# Side chains at the interface of a RadC minibinder

Target, the DNA repair protein RadC from Pseudomonadota: MSASNKVADTTPSALAQYASIQDDPLIREAIRLLEKRIFKRGTKLSGPDGARDYLRLKLAGEALEVFAVLFLDTKHHVIAYEPMFHGTIDGASVYPRAVLKRAIEHNCSAVIFAHNHPSGTTKPSHADKEITSRLKSVLELVDVRVLDHFIVGKGTPFSFAETGLL

Starting binder, 86 residues: MTREEKKKIVREVHKLADKGLDTGNMKALRELASIFKEFGLDPKLVFVYDMVSEDEVVDHFEKNATKSVDDLIEKFLKVIKKYKNQ

Folding the sequences together gives this model.
């Protein structure tokens, strides 16, 4: 399961590693290639691995908490990726109205949430669980499914769906 | 019921929905969505207040509701009164 943590074990500062990721030419090219596969040619996100890899790369190196939404069509092809909220992620900083409005505007059928913990922890907080449940309840009113919520930190992102929290 | 009264009630429905999203009042949101569905209308209309005008919403009701629009507005009024101070 946690095949990706080998680099973090040897690095004196995980924060220095995260801070340099988006400036790294190889990482930026990997993001562009994943976006090309995901958005344009109809590559379906099959299971959590494709979305996890993409969201890990998009959120790597963020100095602050960022809450992002991946909007999907009925075939689970990606319509858009939007980093929507910045700063401490809790009920006061994540606005279901904004997520709902973007979901309606994209005419999406499903979403995947992601946010990062700059500390490196992938463990969901109580607030993370509460906002996920609240967003799920709101989006159900308009028939939009929440497929997963990933927490990006050091190592393999945590999946709400794989752990039964969805 | 006049068109202007219908538009005012639509505005109040959207204010209630906005407050419900902010406060997490899922009971109010579900009741509003249920009313839209009962009248053959898409529940997304509960949440479009910044995307379309009240005129467009009332026109949509008149063209598409499967039951009386006056009855629809009366049901909205009951929900608005029920949750006005919550």
């Amino acid at each position: 399961m946690s095949a990706s943590n080998k680099v973090a074990d040897t690095t004196p500062s995980a924060l220095a590693q995260y801070a340099s990721i988006q400036d790294d030419p190889l990482i930026r090219e990997a993001i562009r290639l994943l976006e090309k596969r995901i958005f344009k040619r109809g590559t379906k996100l099959s299971g959590p691995d494709g979305a996890r890899d993409y969201l890990r790369l998009k959120l790597a190196g963020e100095a602050l908490e960022v809450f992002a939404v991946l909007f999907l069509d009925t075939k689970h092809h990606v319509i858009a990726y939007e980093p929507m909220f910045h700063g401490t992620i809790d009920g006061a900083s994540v606005y279901p109205r904004a997520v709902l409005k973007r979901a309606i505007e994209h005419n999406c059928s499903a979403v995947i949430f992601a946010h990062n913990h700059p500390s490196g922890t992938t463990k969901p907080s109580h607030a993370d669980k509460e906002i996920t449940s609240r967003l799920k309840s709101v989006l159900e009113l308009v028939d939009v499914r929440v497929l997963d919520h990933f927490i990006v930190g050091k190592g393999t992102p945590f999946s709400f769906a794989e752990t039964g929290l969805l | 019921m006049t068109r202007e009264e219908k538009k005012k009630i639509v505005r109040e429905v959207h204010k209630l929905a906005d407050k419900g999203l902010d406060t997490g009042n899922m009971k109010a949101l579900r009741e509003l969505a249920s009313i839209f569905k009962e009248f053959g209308l898409d529940p997304k209309l509960v949440f479009v207040y910044d995307m379309v005008s009240e005129d467009e919403v009332v026109d949509h009701f008149e063209k598409n509701a499967t039951k009386s629009v006056d009855d629809l507005i009366e049901k909205f009024l009951k929900v608005i009164k029920k949750y006005k101070n919550q």

The site on the target is mostly helical. Leu100, Ile104, Val138, Leu141 and Val142 offer a hydrophobic surface, accompanied by polar and charged residues including Arg97, Lys101, Glu105, Arg134, Ser137 and Asp143. The binder faces it with three helices and a loop.

Every substitution is made in the binder and compared with the current lead, the best design so far. All structures and outcomes here are computed, and none is measured in an experiment.

## Design 1: p.Lys44Tyr

Q: True or false: p.Lys44Tyr weakens predicted binding.

A: True, it becomes far weaker. Lys44, in binder helix 3, lies against target Ile104 and Val142, probably using the hydrocarbon part of its side chain. With tyrosine, the binder cannot be placed reliably on the target. A rigid ring may not fit where a slender, flexible chain does.

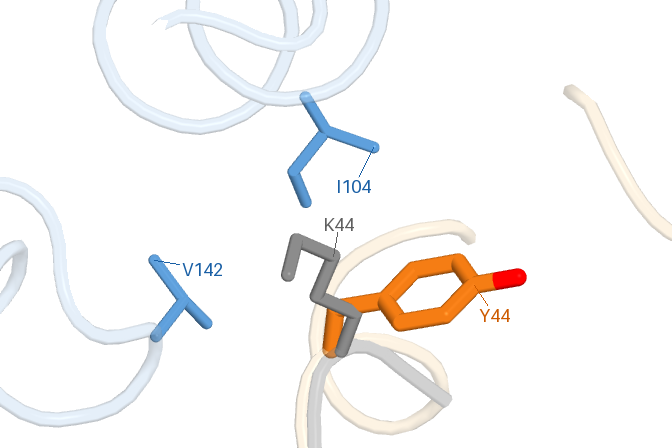
Close-up of p.Lys44Tyr laid onto the earlier design's pose, with the old side chain gray, the new one orange, and target Ile104 and Val142 blue. Each close-up shows one of several predicted models, with close polar atoms joined by dashes; some don't hold up in repeat predictions, and the text doesn't count them.

## Design 2: p.Phe47Val

Q: Is the p.Phe47Val variant predicted to bind more tightly than the current lead?

A: No, much less tightly. Phe47, in binder helix 3, covers target Leu100, Leu141 and Val142, whereas the variant has no dependable docking position. Valine is also hydrophobic, but is probably too short to span this patch.

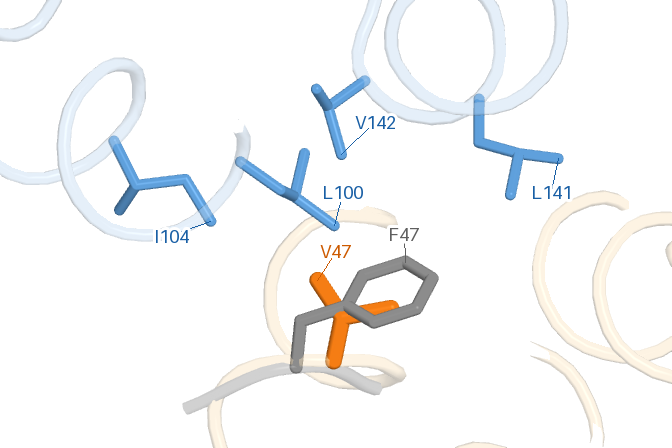
The p.Phe47Val substitution with target Leu100, Ile104, Leu141 and Val142.

## Design 3: p.Leu21Asp

Q: In your opinion, does p.Leu21Asp push predicted affinity up or down?

A: Down, by a lot. Leu21, in binder helix 1, nestles against target Arg97, Leu100 and Val138, and its backbone hydrogen-bonds to target Arg134. The variant's placement is uncertain. Despite the nearby arginines, burying a charge against hydrophobic residues is likely to be costly.

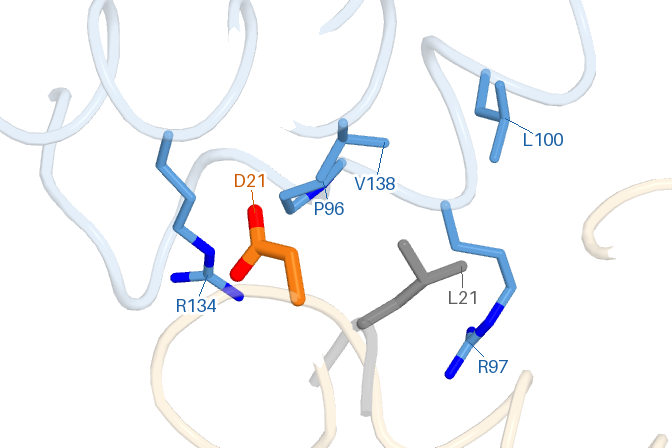
The p.Leu21Asp substitution laid onto the earlier pose, with target Pro96, Arg97, Leu100, Arg134 and Val138.

## Design 4: p.Lys44Val

Q: Is modelled binding gained or reduced with p.Lys44Val?

A: Greatly reduced. No trustworthy complex emerges, although valine seems a chemical match for target Ile104 and Val142. Taken with the tyrosine result, this suggests that lysine's reach and flexibility matter. Valine is also less suited to a helix.

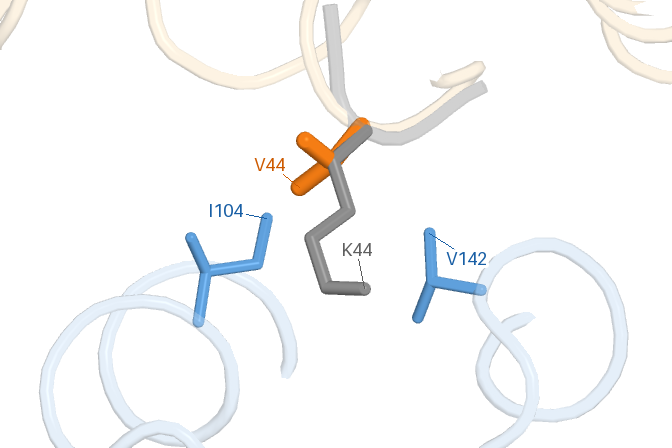
The p.Lys44Val substitution laid onto the earlier pose, with target Ile104 and Val142.

## Design 5: p.Arg30Phe

Q: True or false: p.Arg30Phe makes a weaker binder in the prediction.

A: True, a much weaker one. Arg30, in binder helix 2, only grazes target Ser137 and Leu141, yet phenylalanine leaves the binding arrangement unresolved. Such light contacts do not explain so large a loss.

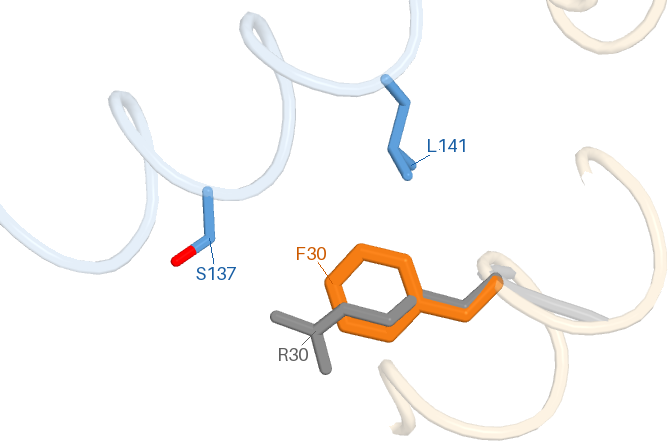
The p.Arg30Phe substitution laid onto the earlier pose, with target Ser137 and Leu141.

## Design 6: p.Leu21Gln

Q: Is the p.Leu21Gln variant expected to hold the target more tightly than the current lead does?

A: No, far less tightly. Leucine's fit against target Arg97, Leu100 and Val138 gives way to an uncertain placement. Glutamine is neutral, so the trouble it shares with aspartate is plausibly polarity at a hydrophobic spot. The starting binder remains the current lead.

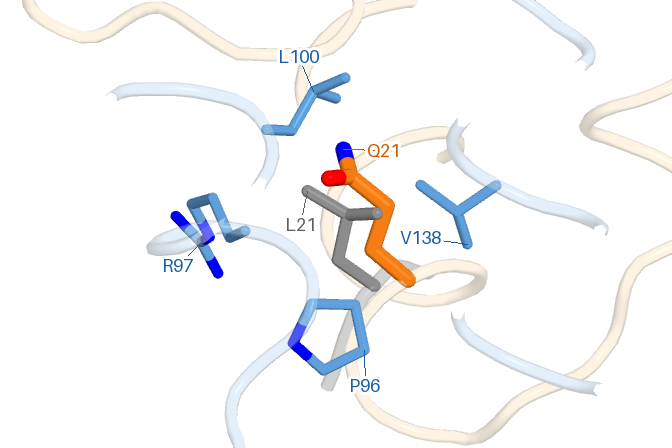
The p.Leu21Gln substitution with target Pro96, Arg97, Leu100 and Val138.

## Design 7: p.Ala33Val

Q: Would you say p.Ala33Val moves computed affinity up or down?

A: Up, by a lot. Ala33, in binder helix 2, hardly reaches target Leu141, while valine rests against it. The extra methyl groups probably fill a gap, outweighing the loss of a backbone hydrogen bond between binder Asp22 and target Arg134. This design becomes the current lead.

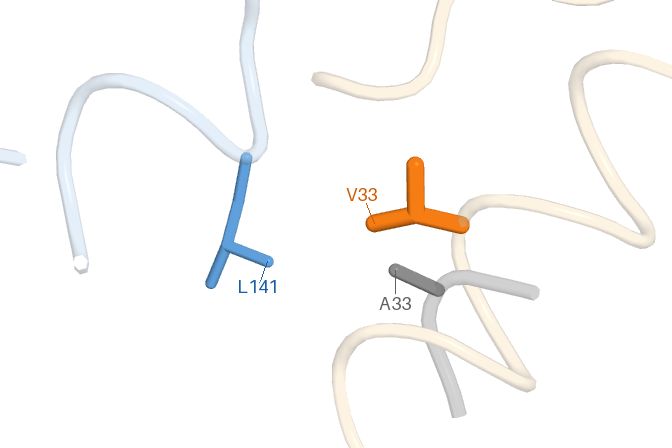
The p.Ala33Val substitution with target Leu141.

## Design 8: p.Phe36Ala

Q: Is predicted binding gained or reduced with p.Phe36Ala?

A: Gained. Neither phenylalanine nor alanine at this position in binder helix 2 keeps contact with the target, so direct contacts offer no explanation. Removing the ring might let the binder's helices settle differently. The current lead now carries Val33 and Ala36.

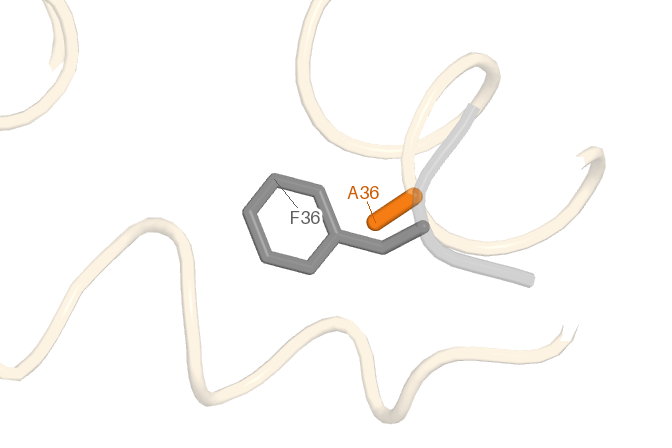
The p.Phe36Ala substitution, with no target residue close enough to be drawn.

## Design 9: p.Phe47Leu

Q: True or false: p.Phe47Leu weakens modelled binding.

A: True, it becomes far weaker. Leucine still meets target Leu100 and Leu141 but loses Val142. Binder Val48 picks up contacts with target Leu100, Lys101 and Ile104, while the current lead's salt bridge from binder Lys37 to target Asp143 disappears. The interface seems to shift around the smaller side chain, and the new contacts do not compensate.

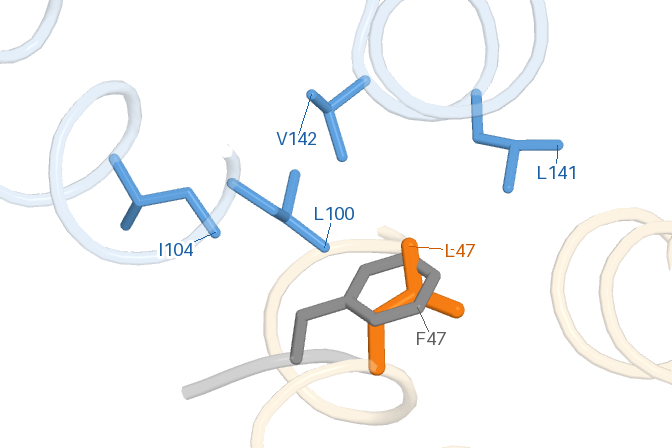
The p.Phe47Leu substitution with target Leu100, Ile104, Leu141 and Val142.

## Design 10: p.Phe47Val

Q: With Val33 and Ala36 in place, does p.Phe47Val give tighter predicted binding than the current lead?

A: No, it is again much weaker. Valine keeps target Leu100 but loses Leu141 and Val142, and binder Met26 parts from target Ser137. This supports the idea that valine cannot reach across the patch.

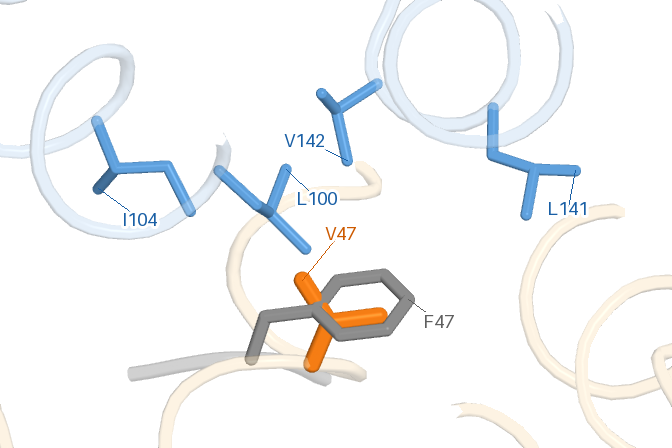
The p.Phe47Val substitution with target Leu100, Ile104, Leu141 and Val142.

## Design 11: p.Pro43Ile

Q: In your view, does p.Pro43Ile push predicted affinity up or down?

A: Sharply down. Pro43, in binder helix 3, just brushes target Leu141, Val142 and Asp143. Isoleucine settles against target Val142, and binder Asp22 regains its backbone hydrogen bond with target Arg134, but binder Lys37 loses its salt bridge to target Asp143. Proline may set a local shape that the bulkier residue disturbs.

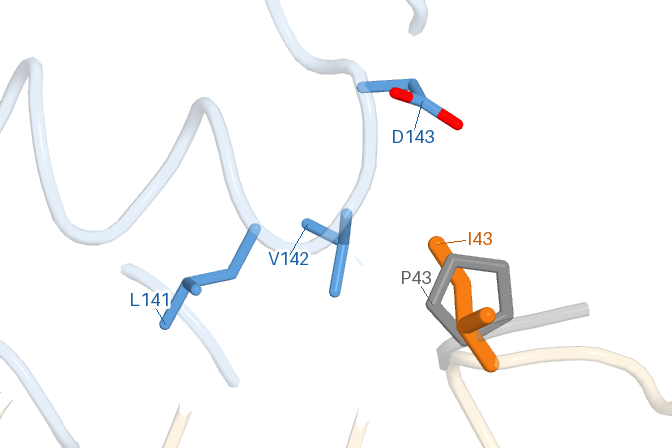
The p.Pro43Ile substitution with target Leu141, Val142 and Asp143.

## Design 12: p.Tyr49Gly

Q: Is computed binding gained or reduced with p.Tyr49Gly?

A: Gained. Binder loop residue Tyr49 hydrogen-bonds to target Arg97 in the starting design, but has no lasting target contact in the current lead. Glycine only skims target Lys101. Meanwhile, binder Asp18 switches its salt bridge from target Arg97 to Lys101, and binder Asp22 comes to lie against target Arg97. A smaller, more flexible loop residue may allow this rearrangement. Gly49 joins Val33 and Ala36 in the current lead.

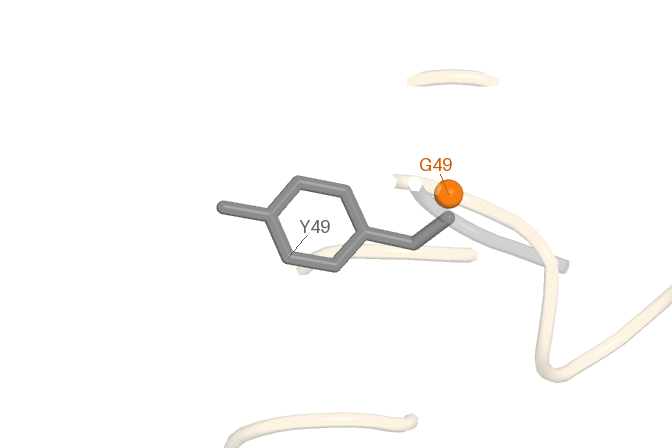
The p.Tyr49Gly substitution, with no target residue close enough to be drawn.

## Design 13: p.Leu21Val

Q: True or false: p.Leu21Val is predicted to weaken binding.

A: False; predicted binding barely shifts. Valine keeps target Arg97, gives up Leu100 and Val138, and gains contact with target Pro96 and a backbone hydrogen bond to Arg134. Unlike aspartate or glutamine, a smaller hydrophobic residue apparently finds a comparable fit. The current lead keeps Leu21.

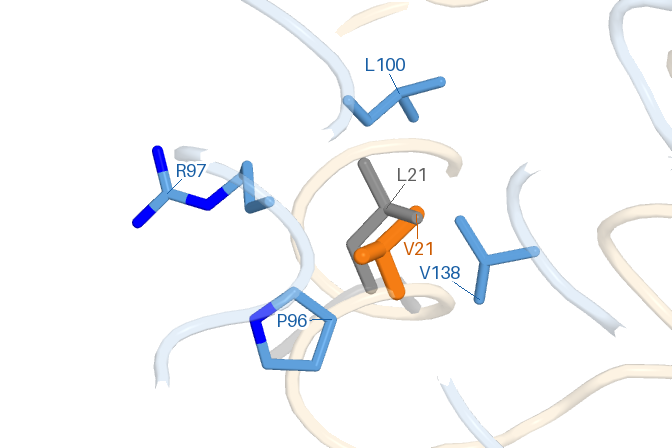
The p.Leu21Val substitution with target Pro96, Arg97, Leu100 and Val138.

## Design 14: p.Asp50Asn

Q: Is the p.Asp50Asn variant expected to bind more tightly than the current lead?

A: No, about as tightly. Asp50, in the binder loop, touches target Lys101 and forms a salt bridge with it, while neutral asparagine holds no stable contact. The bridge may be worth little, as is common for charge pairs exposed to water. Asp50 stays.

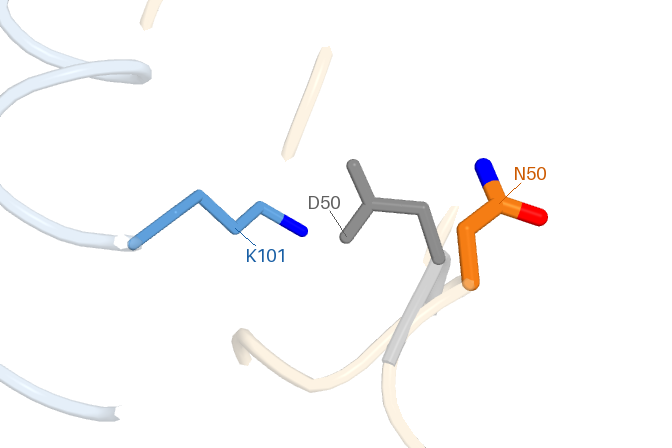
The p.Asp50Asn substitution with target Lys101.

## Design 15: p.Phe47Tyr

Q: Do you think p.Phe47Tyr sends modelled affinity up or down?

A: Far down. Tyrosine keeps target Leu100, Val142 and the backbone hydrogen bond to Lys101, but trades target Leu141 for Ile104. Binder Asp18 regains a salt bridge with target Arg97, while binder Asp22 no longer packs against that arginine. The added hydroxyl probably suits the hydrophobic patch poorly and displaces the ring.

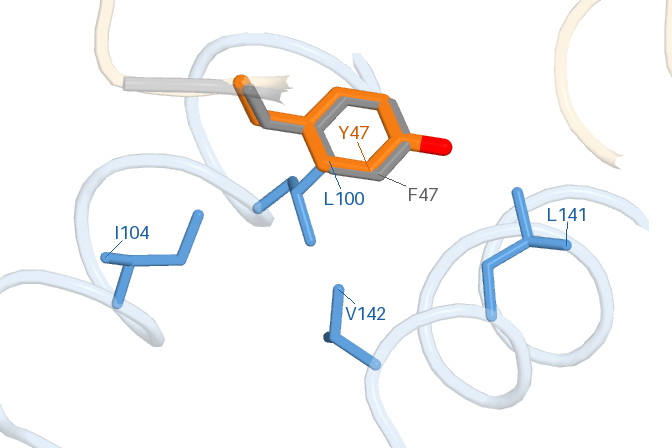
The p.Phe47Tyr substitution with target Leu100, Ile104, Leu141 and Val142.

## Design 16: p.Asp50Glu

Q: Is predicted binding gained or reduced with p.Asp50Glu?

A: Neither; it is essentially unchanged. Glutamate preserves the negative charge, but its longer side chain does not maintain the contact with target Lys101. As with asparagine, the salt bridge appears dispensable. The current lead keeps Asp50.

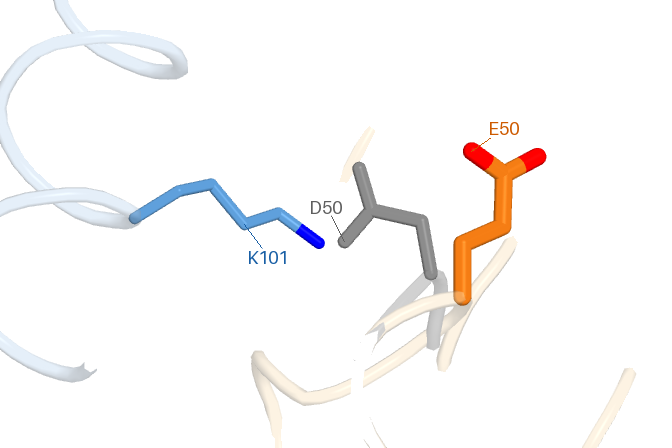
The p.Asp50Glu substitution with target Lys101.

## The best design overall

The best is design 12, which combines p.Ala33Val, p.Phe36Ala and p.Tyr49Gly. Its predicted binding is far better than that of the starting binder, and its interface is modelled with confidence.

Final sequence: MTREEKKKIVREVHKLADKGLDTGNMKALRELVSIAKEFGLDPKLVFVGDMVSEDEVVDHFEKNATKSVDDLIEKFLKVIKKYKNQ

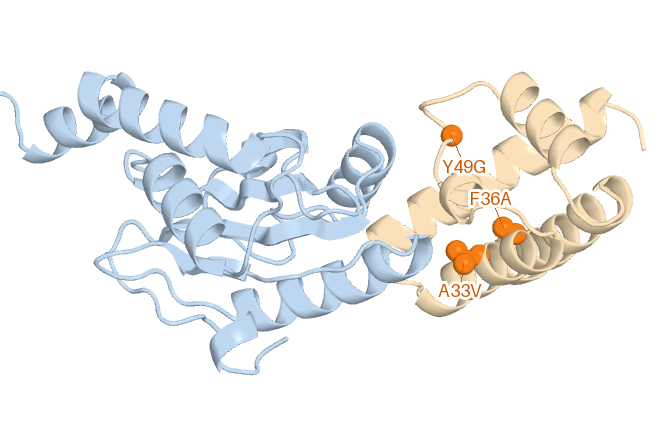
The whole final complex, with the target pale blue, the binder pale orange, and side chains that differ from the start as orange spheres.

## What this target wants from a binder

The predictions favor close hydrophobic coverage of target Leu100, Val138, Leu141 and Val142. Binder position 47 calls for phenylalanine, and position 21 for a nonpolar residue, either leucine or valine. At position 33, valine does far better than alanine, joining binder Met26 and Leu29 around target Leu141. The long, flexible binder Lys44 suits target Ile104 and Val142. Small residues are favored at binder positions 36 and 49, probably for indirect reasons.

Around this core, binder Asp18, Asp22 and Lys37 pair with target Lys101, Arg97 and Asp143, respectively, although no substitution tests them directly. Binder position 50 accepts aspartate, asparagine or glutamate about equally.

In the binder, the predictions argue against valine, leucine or tyrosine at 47, polar residues at 21, and tyrosine or valine at 44. They also disfavor p.Arg30Phe and p.Pro43Ile, so a residue with little target contact is not necessarily free to change.